# Designing a nanobody against a DUF721 protein

The target is a DUF721 domain-containing protein from Flavobacteriales, and the sequence used may be just one domain of it.

Target sequence: MKRINETSSIKEVLNSFFNQKQINQGVVNSKIGIAWKKTAGNQLSKYTKDIYLKKNTLFIRVSNPMLKEEISYSKKKIIELINSELEKDIVEKIVLL

Starting nanobody: QVQLVESGGGLVQAGGSLRLSCAASGSTSRILNRGWYRQAPGKQRELVAAILLDRIIIYADSVKGRFTLSRDNAKNTVYLQMNSLKPEDTAVYYCNVIGVGDYWGQGTQVTVSS

This is the structural model for those sequences.
Amino acid sequence: MKRINETSSIKEVLNSFFNQKQINQGVVNSKIGIAWKKTAGNQLSKYTKDIYLKKNTLFIRVSNPMLKEEISYSKKKIIELINSELEKDIVEKIVLL
Amino acid sequence: QVQLVESGGGLVQAGGSLRLSCAASGSTSRILNRGWYRQAPGKQRELVAAILLDRIIIYADSVKGRFTLSRDNAKNTVYLQMNSLKPEDTAVYYCNVIGVGDYWGQGTQVTVSS
Repeated sequence: MKRINETSSIKEVLNSFFNQKQINQGVVNSKIGIAWKKTAGNQLSKYTKDIYLKKNTLFIRVSNPMLKEEISYSKKKIIELINSELEKDIVEKIVLL
Repeated sequence: QVQLVESGGGLVQAGGSLRLSCAASGSTSRILNRGWYRQAPGKQRELVAAILLDRIIIYADSVKGRFTLSRDNAKNTVYLQMNSLKPEDTAVYYCNVIGVGDYWGQGTQVTVSS
């Protein structure tokens, strides 16, 4: 069994499942930044001050008011692209800060 | 799964014009941003012009007023009209699309002779 070769390895796998929600939230938040850069590209990422997922709502802080307004017209498309990059339908809504 | 076809590069005298084209095919409904970058020998790749969110066109300061980015959404094609070309515009120009994935063309050489 490639994955489990010691008692501590088995315990680590079980703990991963039990704490997956907490660890997954940290991993998802790290992955959100990567997914945003891939989806939005370098130019939009440059104007993004902060981005994080809280439950199913993606919060995006944008430094340029004109870009903030234009993003508001593209929310549905951004949700679809971000979820596709995450390979999970986890983002349901975007809030622009 | 986006395929990019670039065309329009070449050799031109200073003051002349070229028009670059980049046609995208495949999963193009997922493209969010499209544009052109360039890289001169010994320099880092730099933005030339891009359409962000299918709505916002931005230009590098060095090309404003001389280059015009436009699009034909029915053909999934963006165009870069380059007027008043200068020797410093000499570079390999790359088409880039971003959405689900980050895709680059193979590049097209633009050479502006003095």

The site is almost entirely helical, within target residues 38–47 and 66–84. Numbering is sequential along each chain and follows no antibody scheme. All structures and changes in binding are computed, and none has been checked by experiment.

Each variant is compared with the parent sequence, the best design so far. At first this is the starting nanobody, which the model cannot place reliably on the target.

## R30S + L32Y + I56V + V100K

R30S + L32Y + I56V + V100K underperforms in silico. The mutations span all three binding loops (CDRs). Neither design docks convincingly, so contacts cannot explain the difference, and the parent sequence stays.

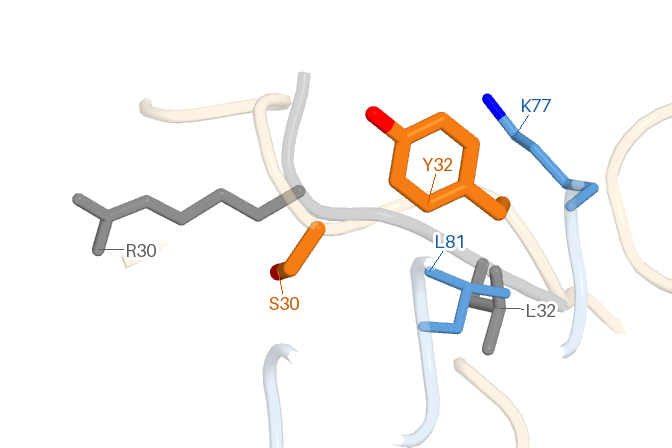
L32Y and R30S near target Lys77 and Leu81, with the old binder overlaid on the new pose, old side chains in gray, new ones in orange and target residues in blue. Here and below, any dashes link polar atoms that lie close in one sampled model; only those that persist from model to model count as bonds in the text.

## D54Y + I98T

D54Y + I98T comes out ahead in the prediction and becomes the parent sequence. A credible pose emerges: Tyr54 in CDR2 brushes target Glu70 and Ser74, while Thr98 in CDR3 rests against target Gly41. Removing a negative charge near Glu70 may help, though neither mutation is tested alone.

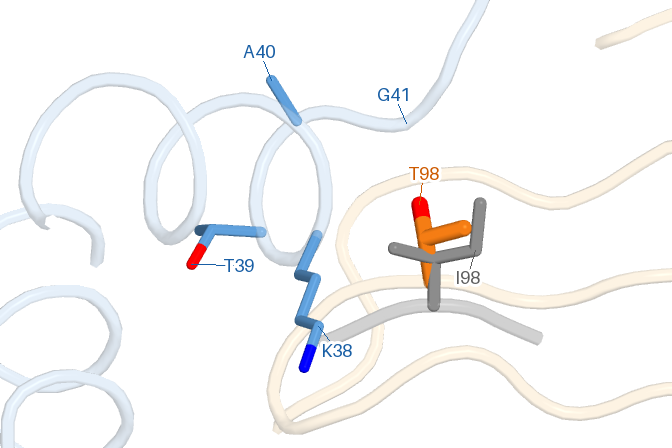
I98T beside target Lys38, Thr39, Ala40 and Gly41.

## L53N + I58Q

L53N + I58Q is predicted to diminish binding sharply and is discarded. In CDR2, Leu53 packs against target Leu44, Glu70 and Ile71, and Ile58 against target Gln43. With polar amides at both positions the pose becomes uncertain, suggesting that this hydrophobic packing matters.

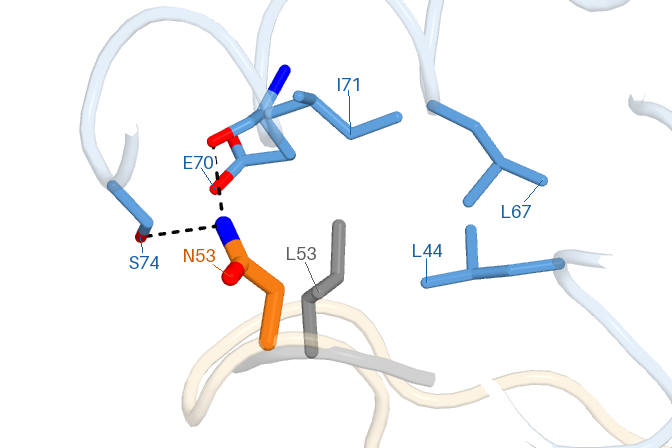
L53N among target Leu44, Glu70 and Ile71.

## G101L

G101L leaves predicted binding essentially unchanged and is not kept. Gly101 in CDR3 only grazes target Lys38 and Glu85, and leucine finds no lasting contact. Binder Arg55 gains a salt bridge to target Glu69, without evident net benefit.

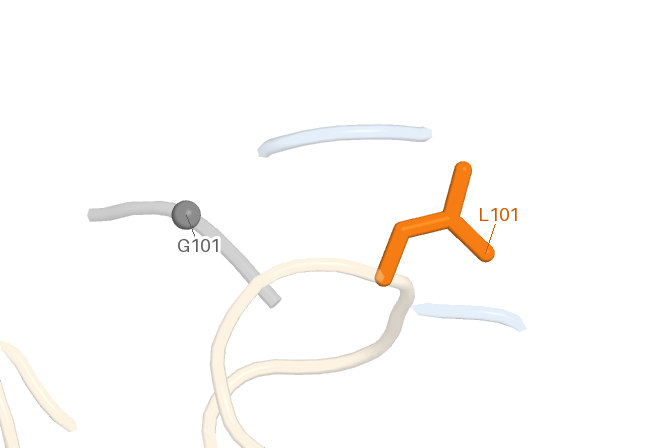
G101L, with the old binder overlaid on the new pose and no target residue close enough to draw.

## N33K

N33K is expected to reduce affinity greatly and is dropped. Asn33 in CDR1 hydrogen-bonds to the backbone of target Ala40. With lysine no reliable pose remains, perhaps because a long, charged side chain cannot fit so near the target backbone.

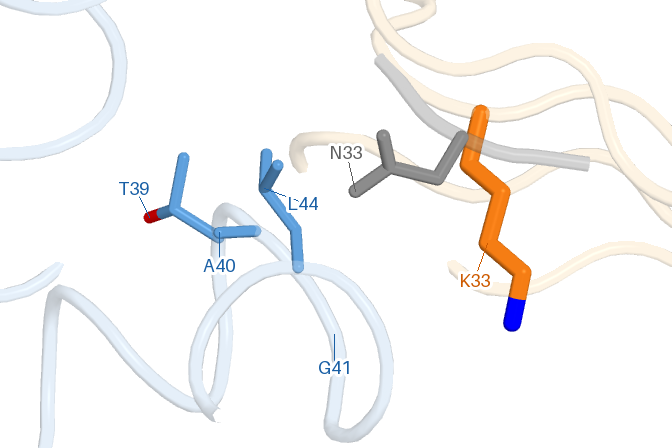
N33K next to target Ala40, Gly41 and Leu44.

## N33F + G99P

N33F + G99P comes out behind in the prediction, so the parent sequence stands. The model no longer settles on a pose. Phenylalanine cannot make Asn33's bond to target Ala40, and proline, rigid and lacking an amide hydrogen, may disrupt the backbone hydrogen bond between Gly99 in CDR3 and target Thr39.

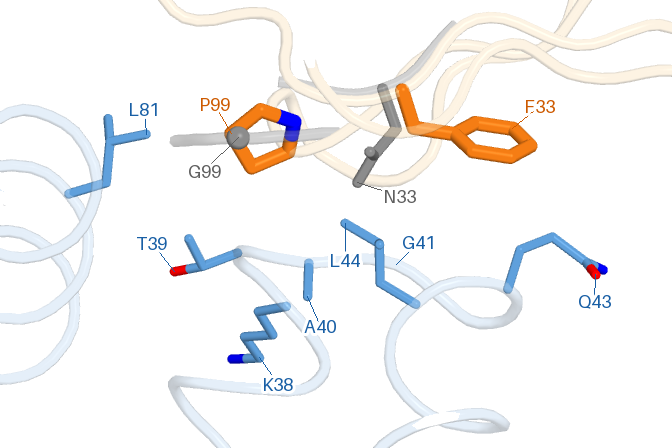
N33F and G99P near target Thr39 and Ala40.

## I56T

I56T is predicted to boost binding and is carried forward. Ile56 in CDR2 lies against target Met66, Leu67 and Glu70. Threonine keeps the Leu67 contact and hydrogen-bonds to Glu70 through both backbone and side chain. Its methyl and hydroxyl groups seem well matched to this boundary between nonpolar and acidic surface.

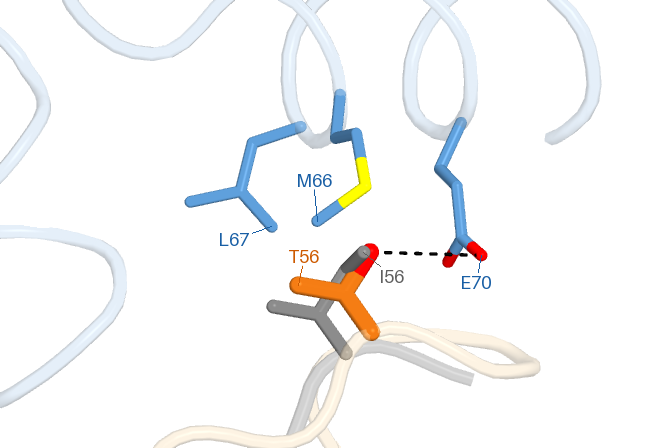
I56T beside target Met66, Leu67 and Glu70.

## R55N + G101Y

R55N + G101Y is less likely to bind, by the model, and is set aside. Asn55 in CDR2 retains arginine's backbone hydrogen bond to target Glu70. Tyr101 loses glycine's light touch on target Lys38 and gains no stable partner. Nearby, binder Gly99 loses its bond to target Thr39 and binder Val100 leaves target Leu81, so a disturbed CDR3 may be responsible.

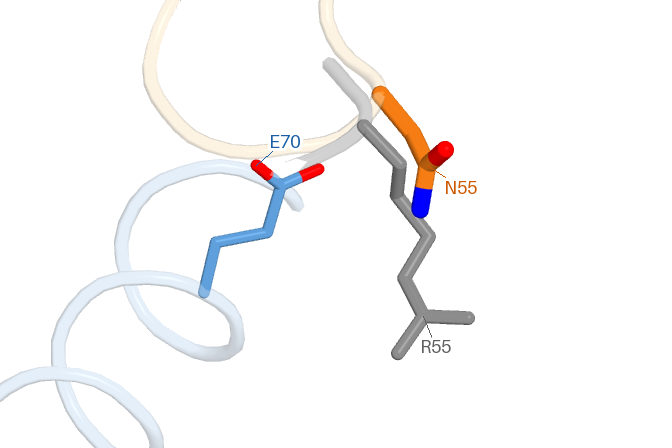
R55N beside target Glu70.

## L32V + N33F + Y54D + G99P

L32V + N33F + Y54D + G99P underperforms badly in silico and is rejected. The variant has no dependable pose. It shortens Leu32 in CDR1, which packs against target Thr39, Lys77 and Leu81, and again endangers the bonds to target Ala40 and Thr39. It also restores an acid where Tyr54's backbone bonds to target Glu70.

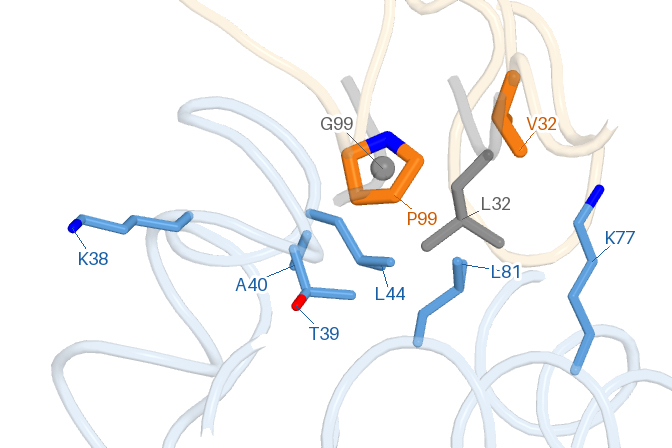
L32V and G99P near target Thr39, Lys77 and Leu81, with the variant overlaid on the earlier pose.

## D102P

D102P outperforms the parent sequence in silico and replaces it. Neither residue at this CDR3 position holds a target contact, so the effect is probably indirect, perhaps through loop stiffening. Binder Leu32 gains contact with target Ile78 and binder Arg55 forms a salt bridge with target Glu69, while binder Val100 loosens from target Leu81.

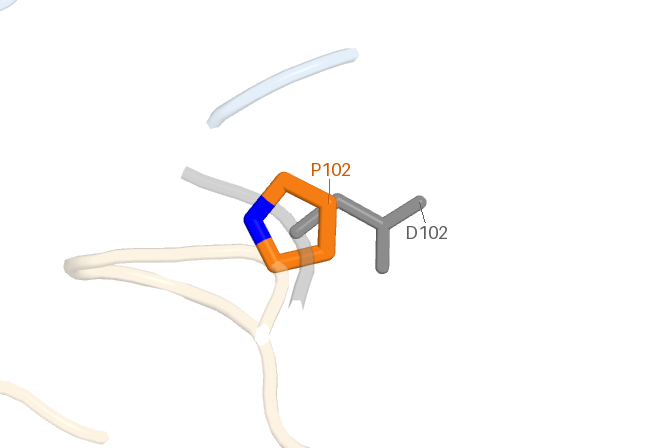
D102P, with no target residue close enough to draw.

## N33W + L52N + Y54F + G101S

N33W + L52N + Y54F + G101S falls far behind in the prediction and is not retained. The pose becomes uncertain, with several plausible causes. Trp33 cannot copy asparagine's bond to target Ala40, and Phe54 lacks the hydroxyl with which tyrosine now bonds to target Ser74. In CDR2, polar Asn52 replaces a leucine nestled against target Gln43, Tyr47 and Leu67. Gly101 only skims target Lys38.

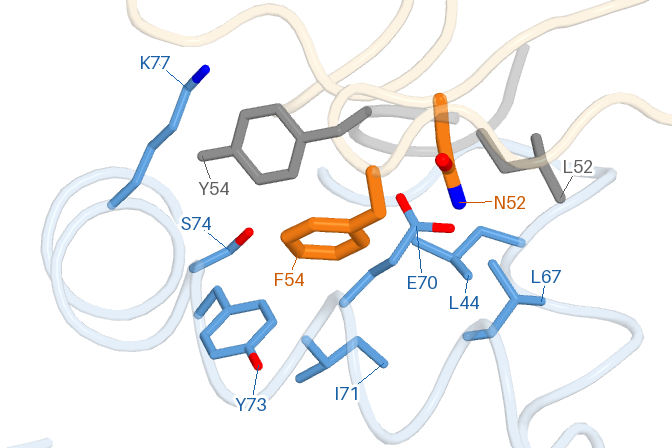
Y54F and L52N near target Leu67, Glu70 and Ser74, with the variant overlaid on the earlier pose.

## R30M + N33S

R30M + N33S comes out about level in the prediction, and the parent sequence stays. Met30 in CDR1 adds target Lys77 to arginine's contact with target Leu81, while Ser33 loses the hydrogen bond and only grazes target Ala40. Binder Thr98 gains packing on Ala40, and binder Leu32 leaves target Ile78. A small residue seems tolerable at 33, although gains and losses may be cancelling.

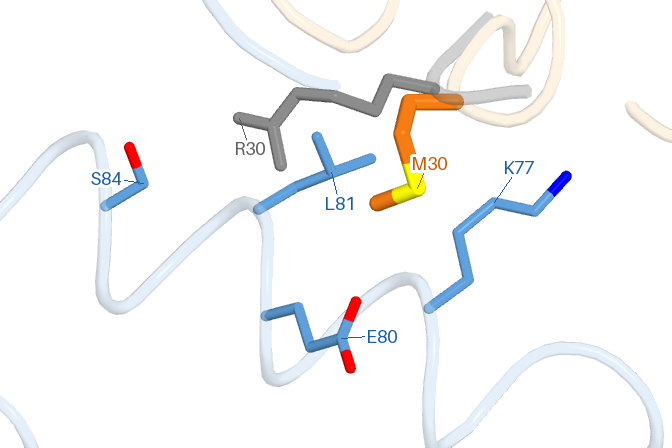
R30M beside target Lys77, Glu80 and Leu81.

## S29T + N33Q + L53R + T98I

S29T + N33Q + L53R + T98I is far less likely to bind, by the model, and is discarded. No clear pose survives. The mutations alter Ser29 in CDR1, whose backbone bonds to target Lys77, along with Asn33 at target Ala40 and Thr98 at target Gly41. Arg53 is a plausible culprit, bringing charge where leucine meets target Leu44 and Ile71, but it is not tested alone.

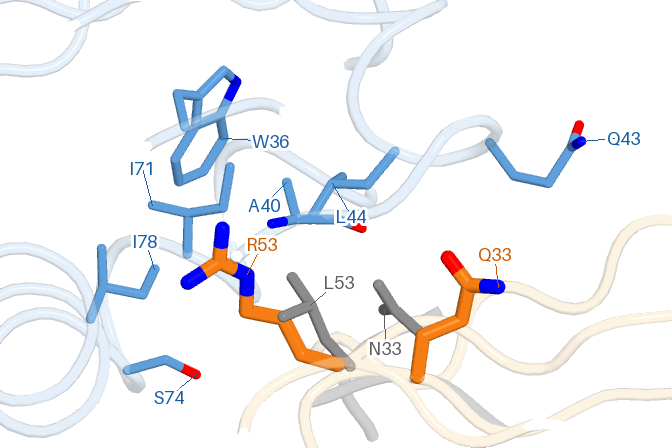
L53R and N33Q near target Ala40, Leu44 and Ile71, with the variant overlaid on the earlier pose.

## R30M + R34M + Y54I + V100W

R30M + R34M + Y54I + V100W is expected to enhance affinity and becomes the parent sequence. Where Val100 barely reaches target Leu81, tryptophan covers Glu80, Leu81 and Ser84. Met30 extends arginine's Leu81 contact to target Lys77 and Glu80. Ile54 gives up the bond to target Ser74, keeps its backbone bond and packing with Glu70, and adds target Tyr73. Position 34 in CDR1 has no stable contact either way.

Binder Thr98 gains target Ala40, while binder Leu32 loses target Thr39 and Ile78. Broader nonpolar coverage may explain the gain, but no single mutation can be credited.

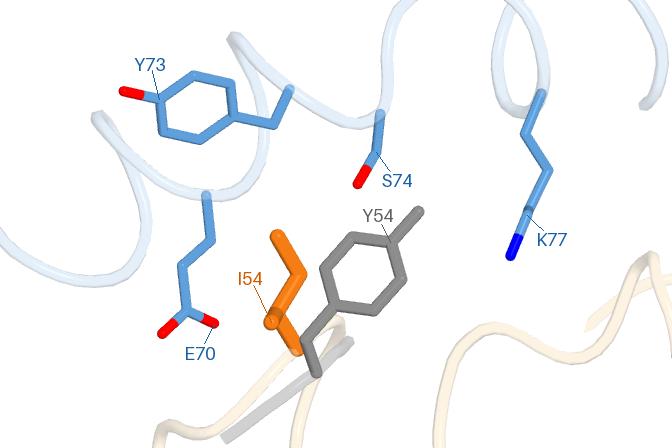
Y54I beside target Glu70, Tyr73 and Ser74.

## L52E + I54M + T56R + W100L

L52E + I54M + T56R + W100L is predicted to diminish binding severely and is dropped. The model cannot place this variant with confidence. Glu52 brings charge to target Tyr47 and Leu67, and Arg56 removes the hydroxyl that bonds to target Glu70. Met54 changes the side chain against target Tyr73, and Leu100 offers target Leu81 less surface. Any of these could contribute.

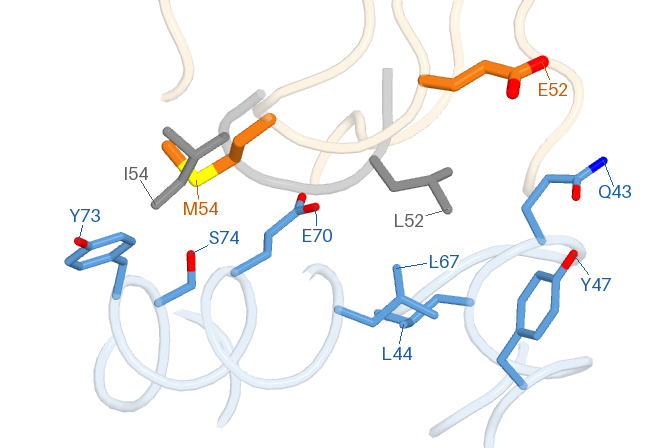
I54M and L52E near target Tyr47, Leu67, Glu70 and Tyr73.

## L32F

L32F underperforms by a wide margin in silico and is not adopted. Phenylalanine keeps leucine's contacts with target Lys77 and Leu81 and adds Trp36, Ala40, Leu44 and Ile78. However, binder Ser29 loses its backbone bond to Lys77, and binder Thr98 leaves Ala40. The ring may wedge its neighbors out of position: more contacts need not mean a better fit.

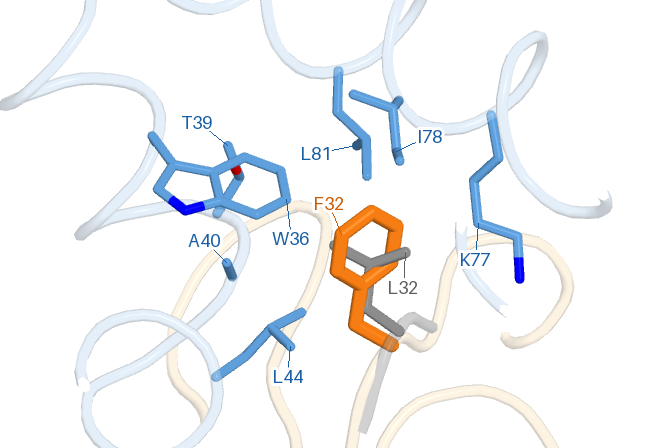
L32F among target Trp36, Leu44, Lys77, Ile78 and Leu81.

## N33I

N33I is expected to reduce affinity substantially, so asparagine stays. Isoleucine trades the hydrogen bond to target Ala40 for packing against target Leu44, and binder Leu52 loses contact with target Gln43. Since serine is tolerated alongside R30M without that bond, nonpolar bulk may be part of the problem.

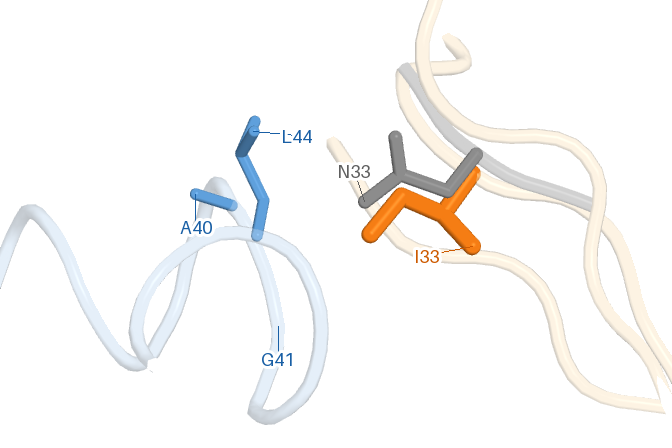
N33I beside target Ala40, Gly41 and Leu44.

## S29F + L52Y

S29F + L52Y comes out well behind in the prediction and is rejected. With no trustworthy pose, the cause is uncertain. Tyrosine may crowd leucine's place against target Gln43, Tyr47 and Leu67, or Phe29 may disturb serine's backbone bond to target Lys77.

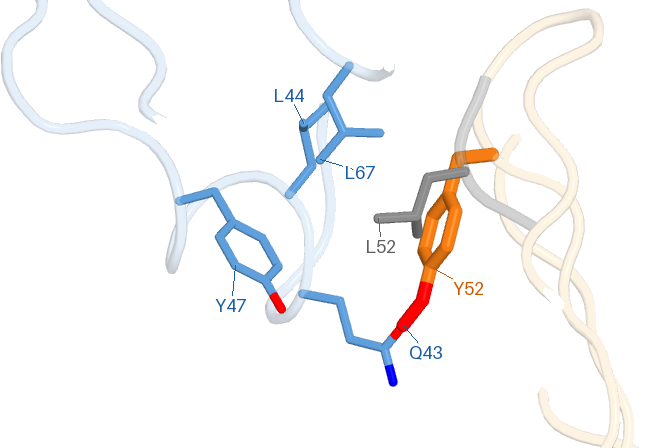
L52Y among target Gln43, Tyr47 and Leu67.

## The final design

The best design carries R30M + R34M + D54I + I56T + I98T + V100W + D102P. It far outperforms the start in silico, and its interface is modelled with confidence.

Final sequence: QVQLVESGGGLVQAGGSLRLSCAASGSTSMILNMGWYRQAPGKQRELVAAILLIRTIIYADSVKGRFTLSRDNAKNTVYLQMNSLKPEDTAVYYCNVTGWGPYWGQGTQVTVSS

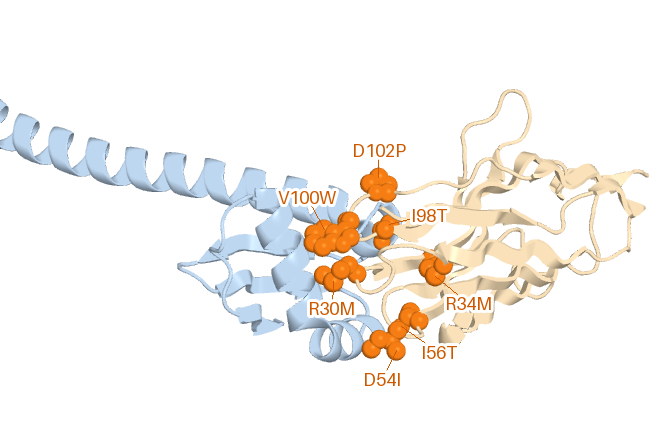
The final complex, with the target in pale blue, the binder in pale orange and side chains that differ from the start as orange spheres.

## What this target wants

The predictions favor nonpolar packing framed by backbone hydrogen bonds. In CDR2, they favor aliphatic residues: Leu52 against target Tyr47 and Leu67, Leu53 against target Leu44 and Ile71, and Ile58 against target Gln43 and Tyr47. Target Glu70 bonds to the backbone of binder residues 54–56 and to Thr56's hydroxyl, while target Gln43 also meets binder framework residues Tyr37 and Leu47.

Around target Leu81, the favored combination is Met30, a moderately sized Leu32 and a broad Trp100. Backbone bonds join binder Ser29 and Ile31 to target Lys77, and binder Gly99 to target Thr39. Target Ala40 is best met by a small polar residue such as Asn33, with Thr98 alongside. Proline is favored at binder position 102, apparently indirectly.

The clearest things to avoid in the binder are phenylalanine at 32 and long or bulky residues at 33. The predictions also argue against polar or charged residues at 52 and 53 and proline at 99, though that evidence comes only from combined mutations.